# Tuning a minibinder against a Pseudomonas acetyltransferase

The target is an acetyltransferase from Pseudomonas, possibly one domain of a larger protein. Its binder-facing site spans helices, strands and loops, and mixes charged side chains with aromatic and aliphatic ones.

Target sequence: MTTPARWQPADDAEGLPFARALTRRTMTPYYTRYELLWRDEDYDAGWSWRENYLLMGPDGPLGYISLTQDPRALYIREFHLIDTARRQGQGTAALKEAFELAARRGLSAVRLTVFKANPAQRLYERQGFAVVGEDGCFWRMERNVETTVSGDRIGTRTAWRAG

Starting binder, 84 residues: MYEYTEDEAAIIRLYLDWEKSGDEEIFEEIIAELKESRKSSGFGGVNIVLSLLRGNKEEKLKKFLKEMFSDTAEEFLKQEKAAQ

All structures and changes in affinity described here come from computation, with nothing measured at the bench. Each mutant is made from the incumbent, the best design so far, and compared with it.

## K39L, R54L and E67I

Problem: Binder K39 rests against target W49, R54 forms a salt bridge with target D42 while lying against target R39, and E67 shares a backbone hydrogen bond with target G136. What happens when all three become hydrophobic?

Solution: Predicted affinity is far lower, and the binder cannot be placed reliably. Losing the salt bridge may contribute, but the three effects cannot be separated.

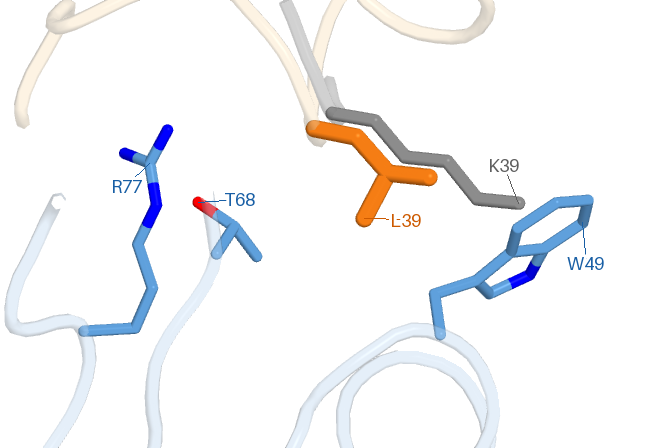
K39L near target W49, T68 and R77, with the old side chain gray, the new one orange and target residues blue. Each close-up shows one of several predicted models, with close polar atoms joined by dashes; only those that persist from model to model count as bonds in the text.

## F43K, M68S and E75K

Problem: Binder loop residue F43 lies against target R140. In helix 4, M68 grazes target E134, D135 and G136, while E75 has no lasting contact. Do two lysines and a serine suit these places?

Solution: The mutant has much lower predicted affinity and no dependable bound structure. One possible cause is repulsion between the new K43 and target R140.

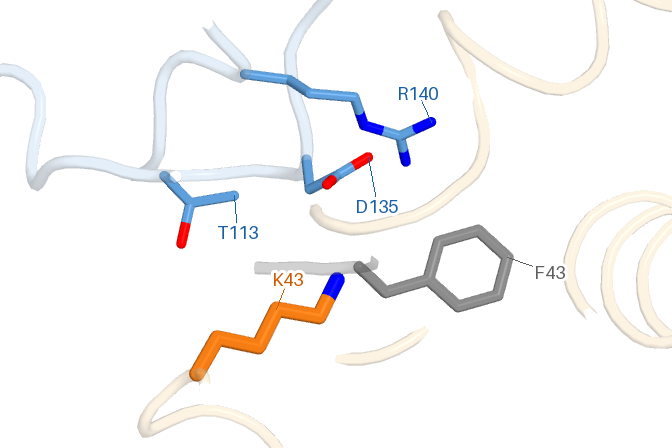
F43K, overlaid on the incumbent's pose, with target T113, D135 and R140.

## S51I, K60Y and E67F

Problem: Binder S51, in helix 3, hydrogen-bonds to the backbone of target L37. In helix 4, K60 pairs with target E35, and E67 has its backbone bond to target G136. How do more hydrophobic side chains fare?

Solution: Predicted affinity falls sharply, leaving the binding geometry uncertain. Tyrosine cannot keep the lysine's salt bridge, though either of the other mutations could also be responsible.

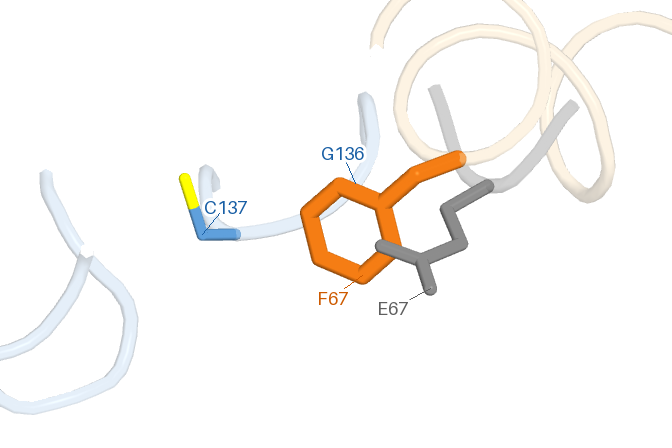
E67F beside target G136 and C137.

## E75Q

Problem: Binder E75 makes no steady contact with the target. Does replacing its carboxylate with an amide matter?

Solution: Predicted affinity is higher, and E75Q joins the incumbent. Q75 hydrogen-bonds to the backbone of target V132, while target R140 gains a hydrogen bond with binder Y2 and a salt bridge with binder E8. The amide probably helps because it can donate a hydrogen bond, and it also removes negative charge near an acidic stretch of the target.

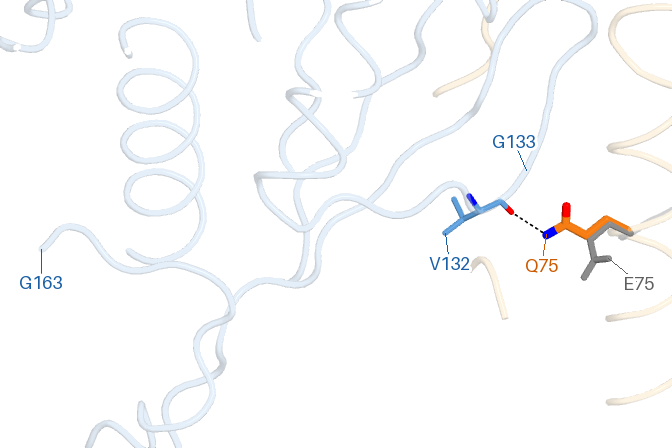
E75Q with target V132, G133 and G163.

## G45A

Problem: Binder G45 sits in a loop and only brushes target F138. What does an added methyl group do?

Solution: It makes predicted affinity far lower. A45 does nestle against F138, and binder M68 against target D135, but three binder residues lose backbone hydrogen bonds: R38 to target R77, G44 to target D135 and E67 to target G136. The loop may need glycine's small size or conformational freedom to sit properly.

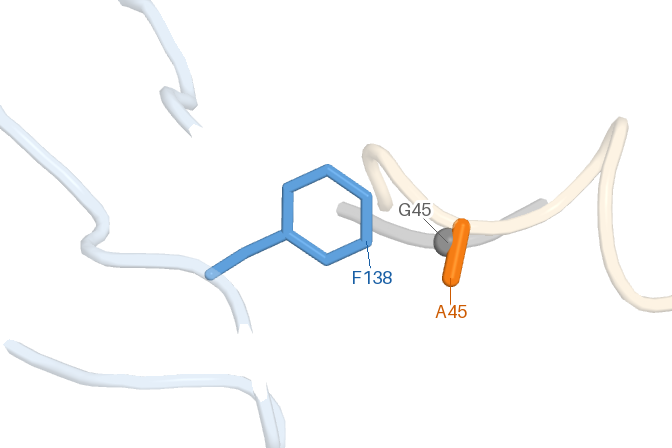
G45A next to target F138.

## S51L

Problem: In the incumbent, binder S51 now makes only glancing contact with target L36 and L37. How does leucine compare?

Solution: This mutant has higher predicted affinity and becomes the incumbent. L51 fits against target Y31, L36 and D42. Binder I48 and F64 both reach target Y34, and binder K39 gains a backbone hydrogen bond to target R77. Leucine plausibly fills a partly hydrophobic space that serine leaves open in this design.

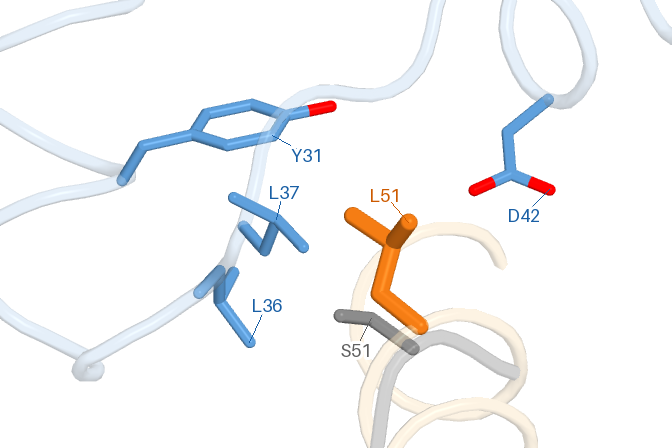
S51L among target Y31, L36, L37 and D42.

## F43Q, I48V and K60Y

Problem: Binder F43 touches target R140, K60 pairs with target E35, and I48 in helix 3 sits among target Y34, L36, F115 and F138. What follows from changing all three?

Solution: Predicted affinity is much lower, with no trustworthy pose. Valine may underfill the hydrophobic patch, but an aromatic contact and a salt bridge are given up at the same time.

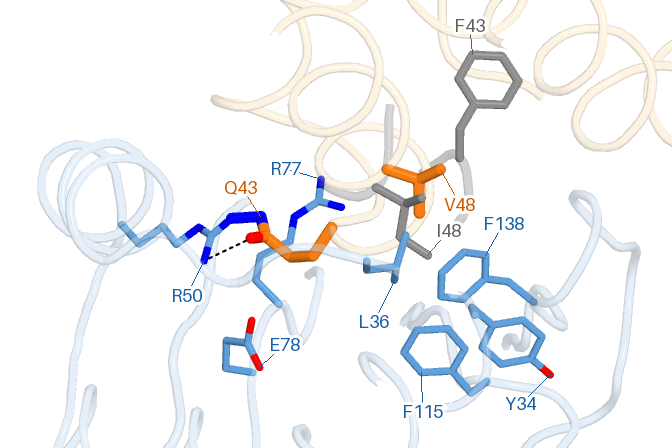
I48V and F43Q with target Y34, L36, R50, R77, E78, F115 and F138.

## E3W, F43Q and L51F

Problem: Binder E3, in the N-terminal loop, forms a salt bridge with target R72 and a backbone hydrogen bond with target R111. F43 meets target R140, and L51 meets target Y31, L36 and D42. Does redistributing aromatic rings help?

Solution: Predicted affinity drops a long way, and the complex is too uncertain to read contacts from. The missing charge pair, the lost ring at 43 and crowding at 51 are all candidate causes.

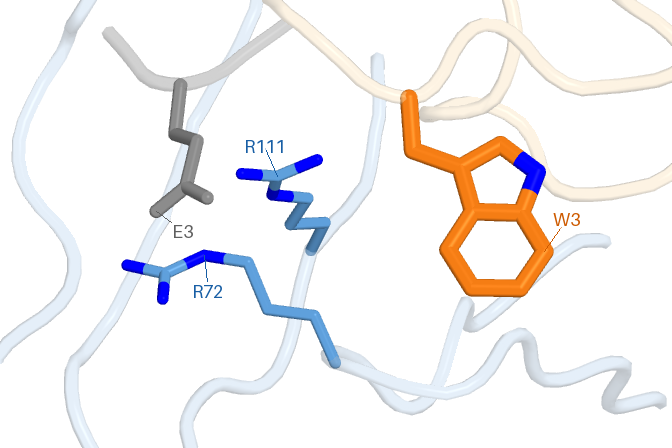
E3W, superimposed on the incumbent's pose, with target R72 and R111.

## E3Y

Problem: Binder E3 engages target R72 through its side chain and target R111 through a backbone bond. What if it alone becomes tyrosine?

Solution: Predicted affinity is lower. Y3 still leans on R72, but the salt bridge and the R111 bond disappear, as does binder R38's backbone bond to target R77. A ring against arginine seems a poor substitute for an opposite charge here.

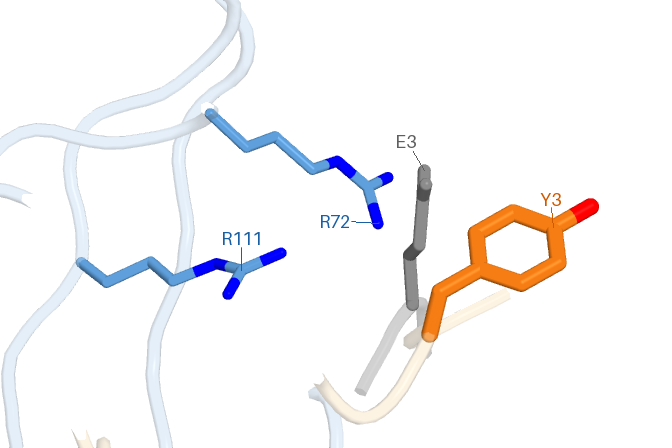
E3Y beside target R72 and R111.

## Y2L, T5I and R38V

Problem: Binder Y2 lies on target V132 and hydrogen-bonds to target R111 and R140. T5 skims target D70, Y75 and R111, while R38 touches target W49 and makes a backbone bond to target R77. Can these loop positions be aliphatic?

Solution: Together the mutations give far lower predicted affinity and no settled pose. Leucine cannot reproduce tyrosine's side-chain hydrogen bonds, a plausible cost that this mutant does not isolate.

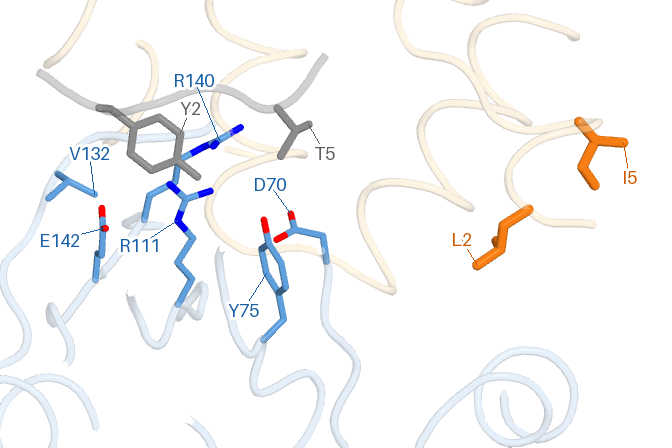
Y2L and T5I, placed on the incumbent's pose, with target D70, Y75, R111, V132, R140 and E142.

## I48L

Problem: Binder I48 contacts target Y34, L36, F115 and F138. Leucine has the same atoms, differently branched. Does the difference register?

Solution: Predicted affinity is far lower. L48 keeps F115 and F138 but loses Y34 and L36, suggesting that this patch selects for shape as well as hydrophobicity.

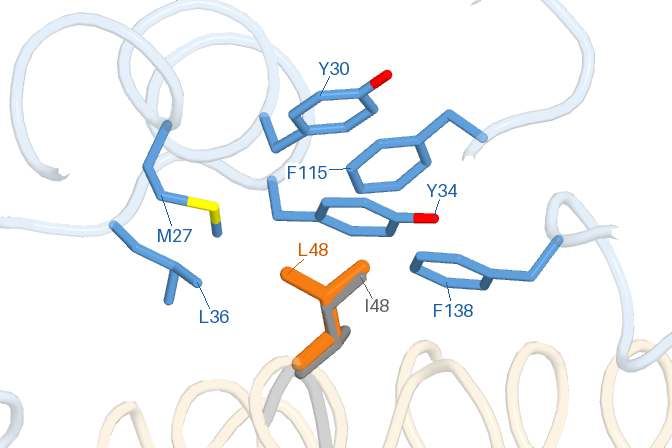
I48L with target M27, Y30, Y34, L36, F115 and F138.

## E3P

Problem: Binder E3 holds its salt bridge to target R72 and backbone bond to target R111. What does a rigid proline do here?

Solution: The result is much lower predicted affinity. P3 makes only a backbone hydrogen bond to R72. Like tyrosine it lacks the charge, and its constrained backbone, with no amide hydrogen, may explain the larger penalty.

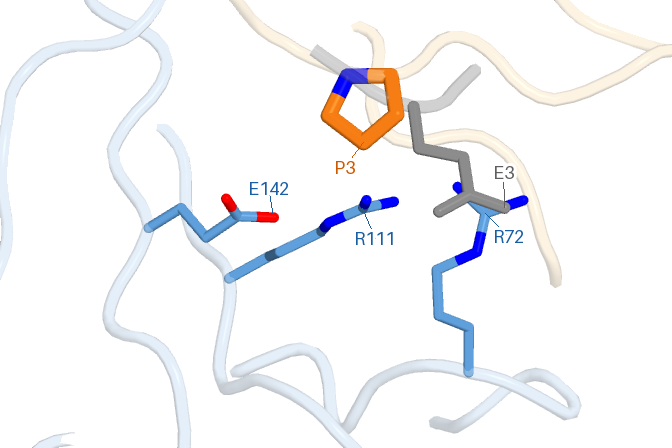
E3P near target R72, R111 and E142.

## S41V, L53V and G55Q

Problem: Binder loop residue S41 makes a backbone hydrogen bond to target R77, while L53 and G55 in helix 3 have no persistent target contact. What comes of two valines and a glutamine?

Solution: Predicted affinity rises, and all three mutations enter the incumbent. V41 keeps the backbone bond, and V53 remains out of contact. Q55 touches target L36 and hydrogen-bonds to target D42 and the backbone of target L37. Binder N47 gains a hydrogen bond to target R50, binder R54 trades packing against target R39 for a backbone bond to it, and binder I48 leaves target F115. The glutamine's reach is an appealing explanation, but the gain belongs to the group.

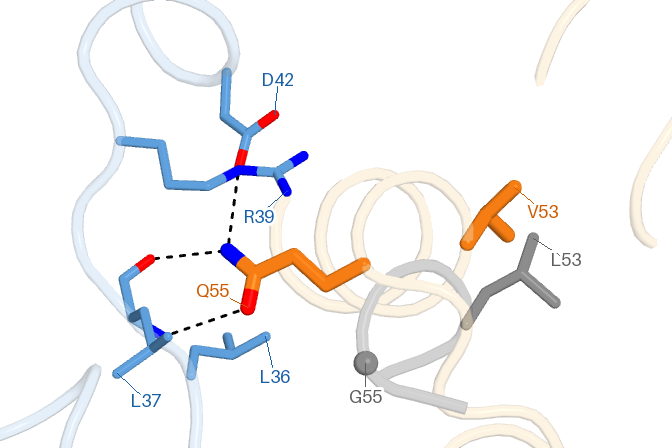
G55Q and L53V with target L36, L37, R39 and D42.

## L51S

Problem: Binder L51 still sits against target Y31, L36 and D42. What happens if the original serine returns?

Solution: Predicted affinity is about unchanged, and the incumbent keeps leucine. S51 hydrogen-bonds to D42, binder Q55 reaches target R39, and binder K60 bonds to the backbone of target E35. Meanwhile binder I48, L52 and R54 lose contacts with target Y34, L36 and R39, respectively. With Q55 now nearby, polar contacts may offset the packing that leucine supplies.

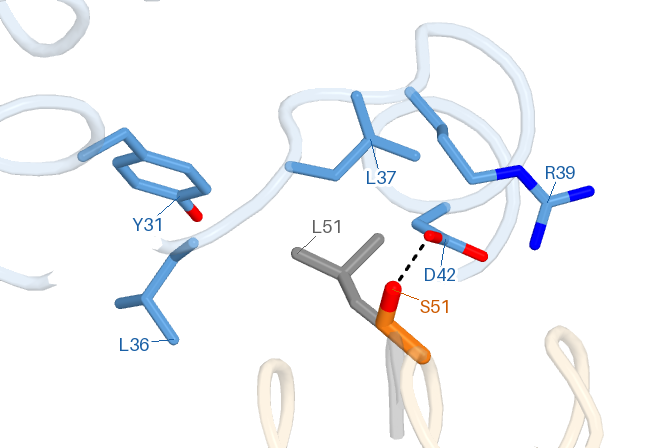
L51S among target Y31, L36, L37, R39 and D42.

## M68I

Problem: Binder M68 lightly touches target D135 and G136. Does a shorter, branched side chain change anything?

Solution: Predicted affinity stays roughly level, so methionine remains. I68 rests against D135, but a hydrophobic contact with an acidic residue probably offers little.

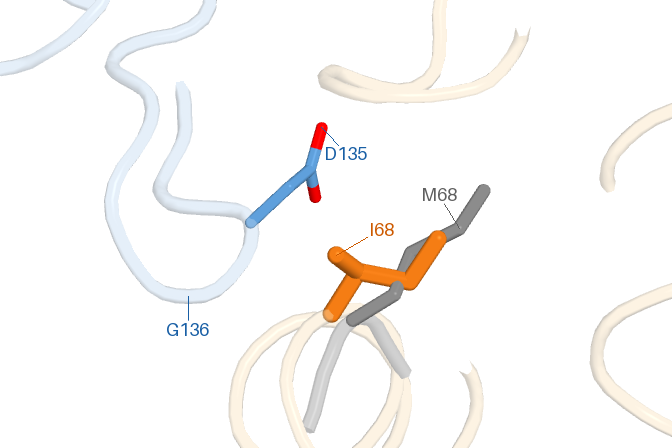
M68I beside target D135 and G136.

## T5N, E67H and M68I

Problem: These binder residues make only faint contacts: T5 with target D70, Y75 and R111, E67 with target G136 and C137, and M68 with target D135 and G136. How does the combination fare?

Solution: Predicted affinity is far lower, and no reliable pose emerges. Since M68I alone is neutral, suspicion falls on T5N, E67H or their interplay with it. The sparse contacts do not explain the loss.

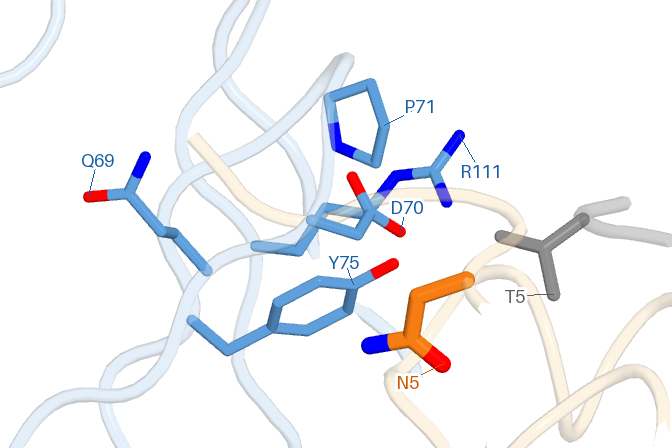
T5N, overlaid on the incumbent's pose, with target Q69, D70, P71, Y75 and R111.

## S40T

Problem: Binder loop residue S40 lies against target D70. What does threonine's extra methyl group bring?

Solution: Predicted affinity is essentially the same, and serine stays. T40 also touches D70, so the methyl apparently neither adds nor disturbs much.

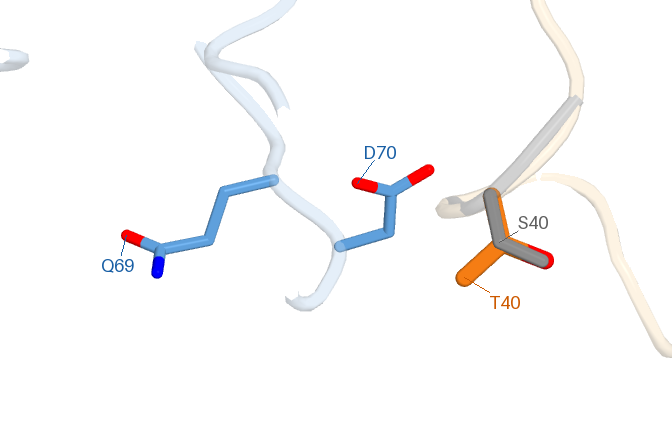
S40T next to target Q69 and D70.

## The resulting design

The best design carries S41V, S51L, L53V, G55Q and E75Q. Its predicted affinity is far higher than the starting binder's, and its interface is modelled with confidence.

Final sequence: MYEYTEDEAAIIRLYLDWEKSGDEEIFEEIIAELKESRKSVGFGGVNIVLLLVRQNKEEKLKKFLKEMFSDTAEQFLKQEKAAQ

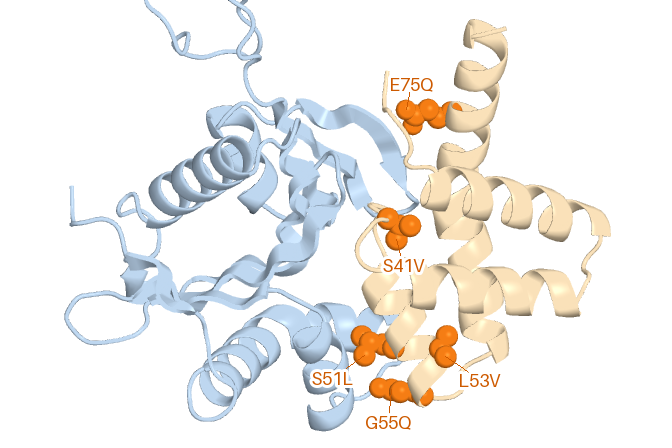
The whole final complex, with the target pale blue, the binder pale orange and side chains that differ from the start as orange spheres.

## What this target wants from a binder

At the binder's N-terminus, the predictions favor an acidic residue at position 3 facing target R72, beside a tyrosine at 2 that bonds to target R111 and R140. The loop from 38 to 45 works largely through backbone hydrogen bonds, notably to target R77 and D135, and does better with glycine than alanine at 45.

In helix 3, they favor isoleucine at 48 against target Y34 and F138. Leucine suits 51, although serine does about as well once V41, V53 and Q55 are present. That trio is favored as a set, with the glutamine bonding to target L37 and D42. In helix 4, a neutral amide at 75 suits the backbone of target V132.

Binder positions 40 and 68 tolerate the conservative swaps tried, without gain. The predictions argue against tyrosine or proline at 3, leucine at 48, and making several polar interface residues hydrophobic at once. Every mutant altering binder F43, K60 or E67 also has far lower predicted affinity, so those positions deserve caution, although none is tested alone.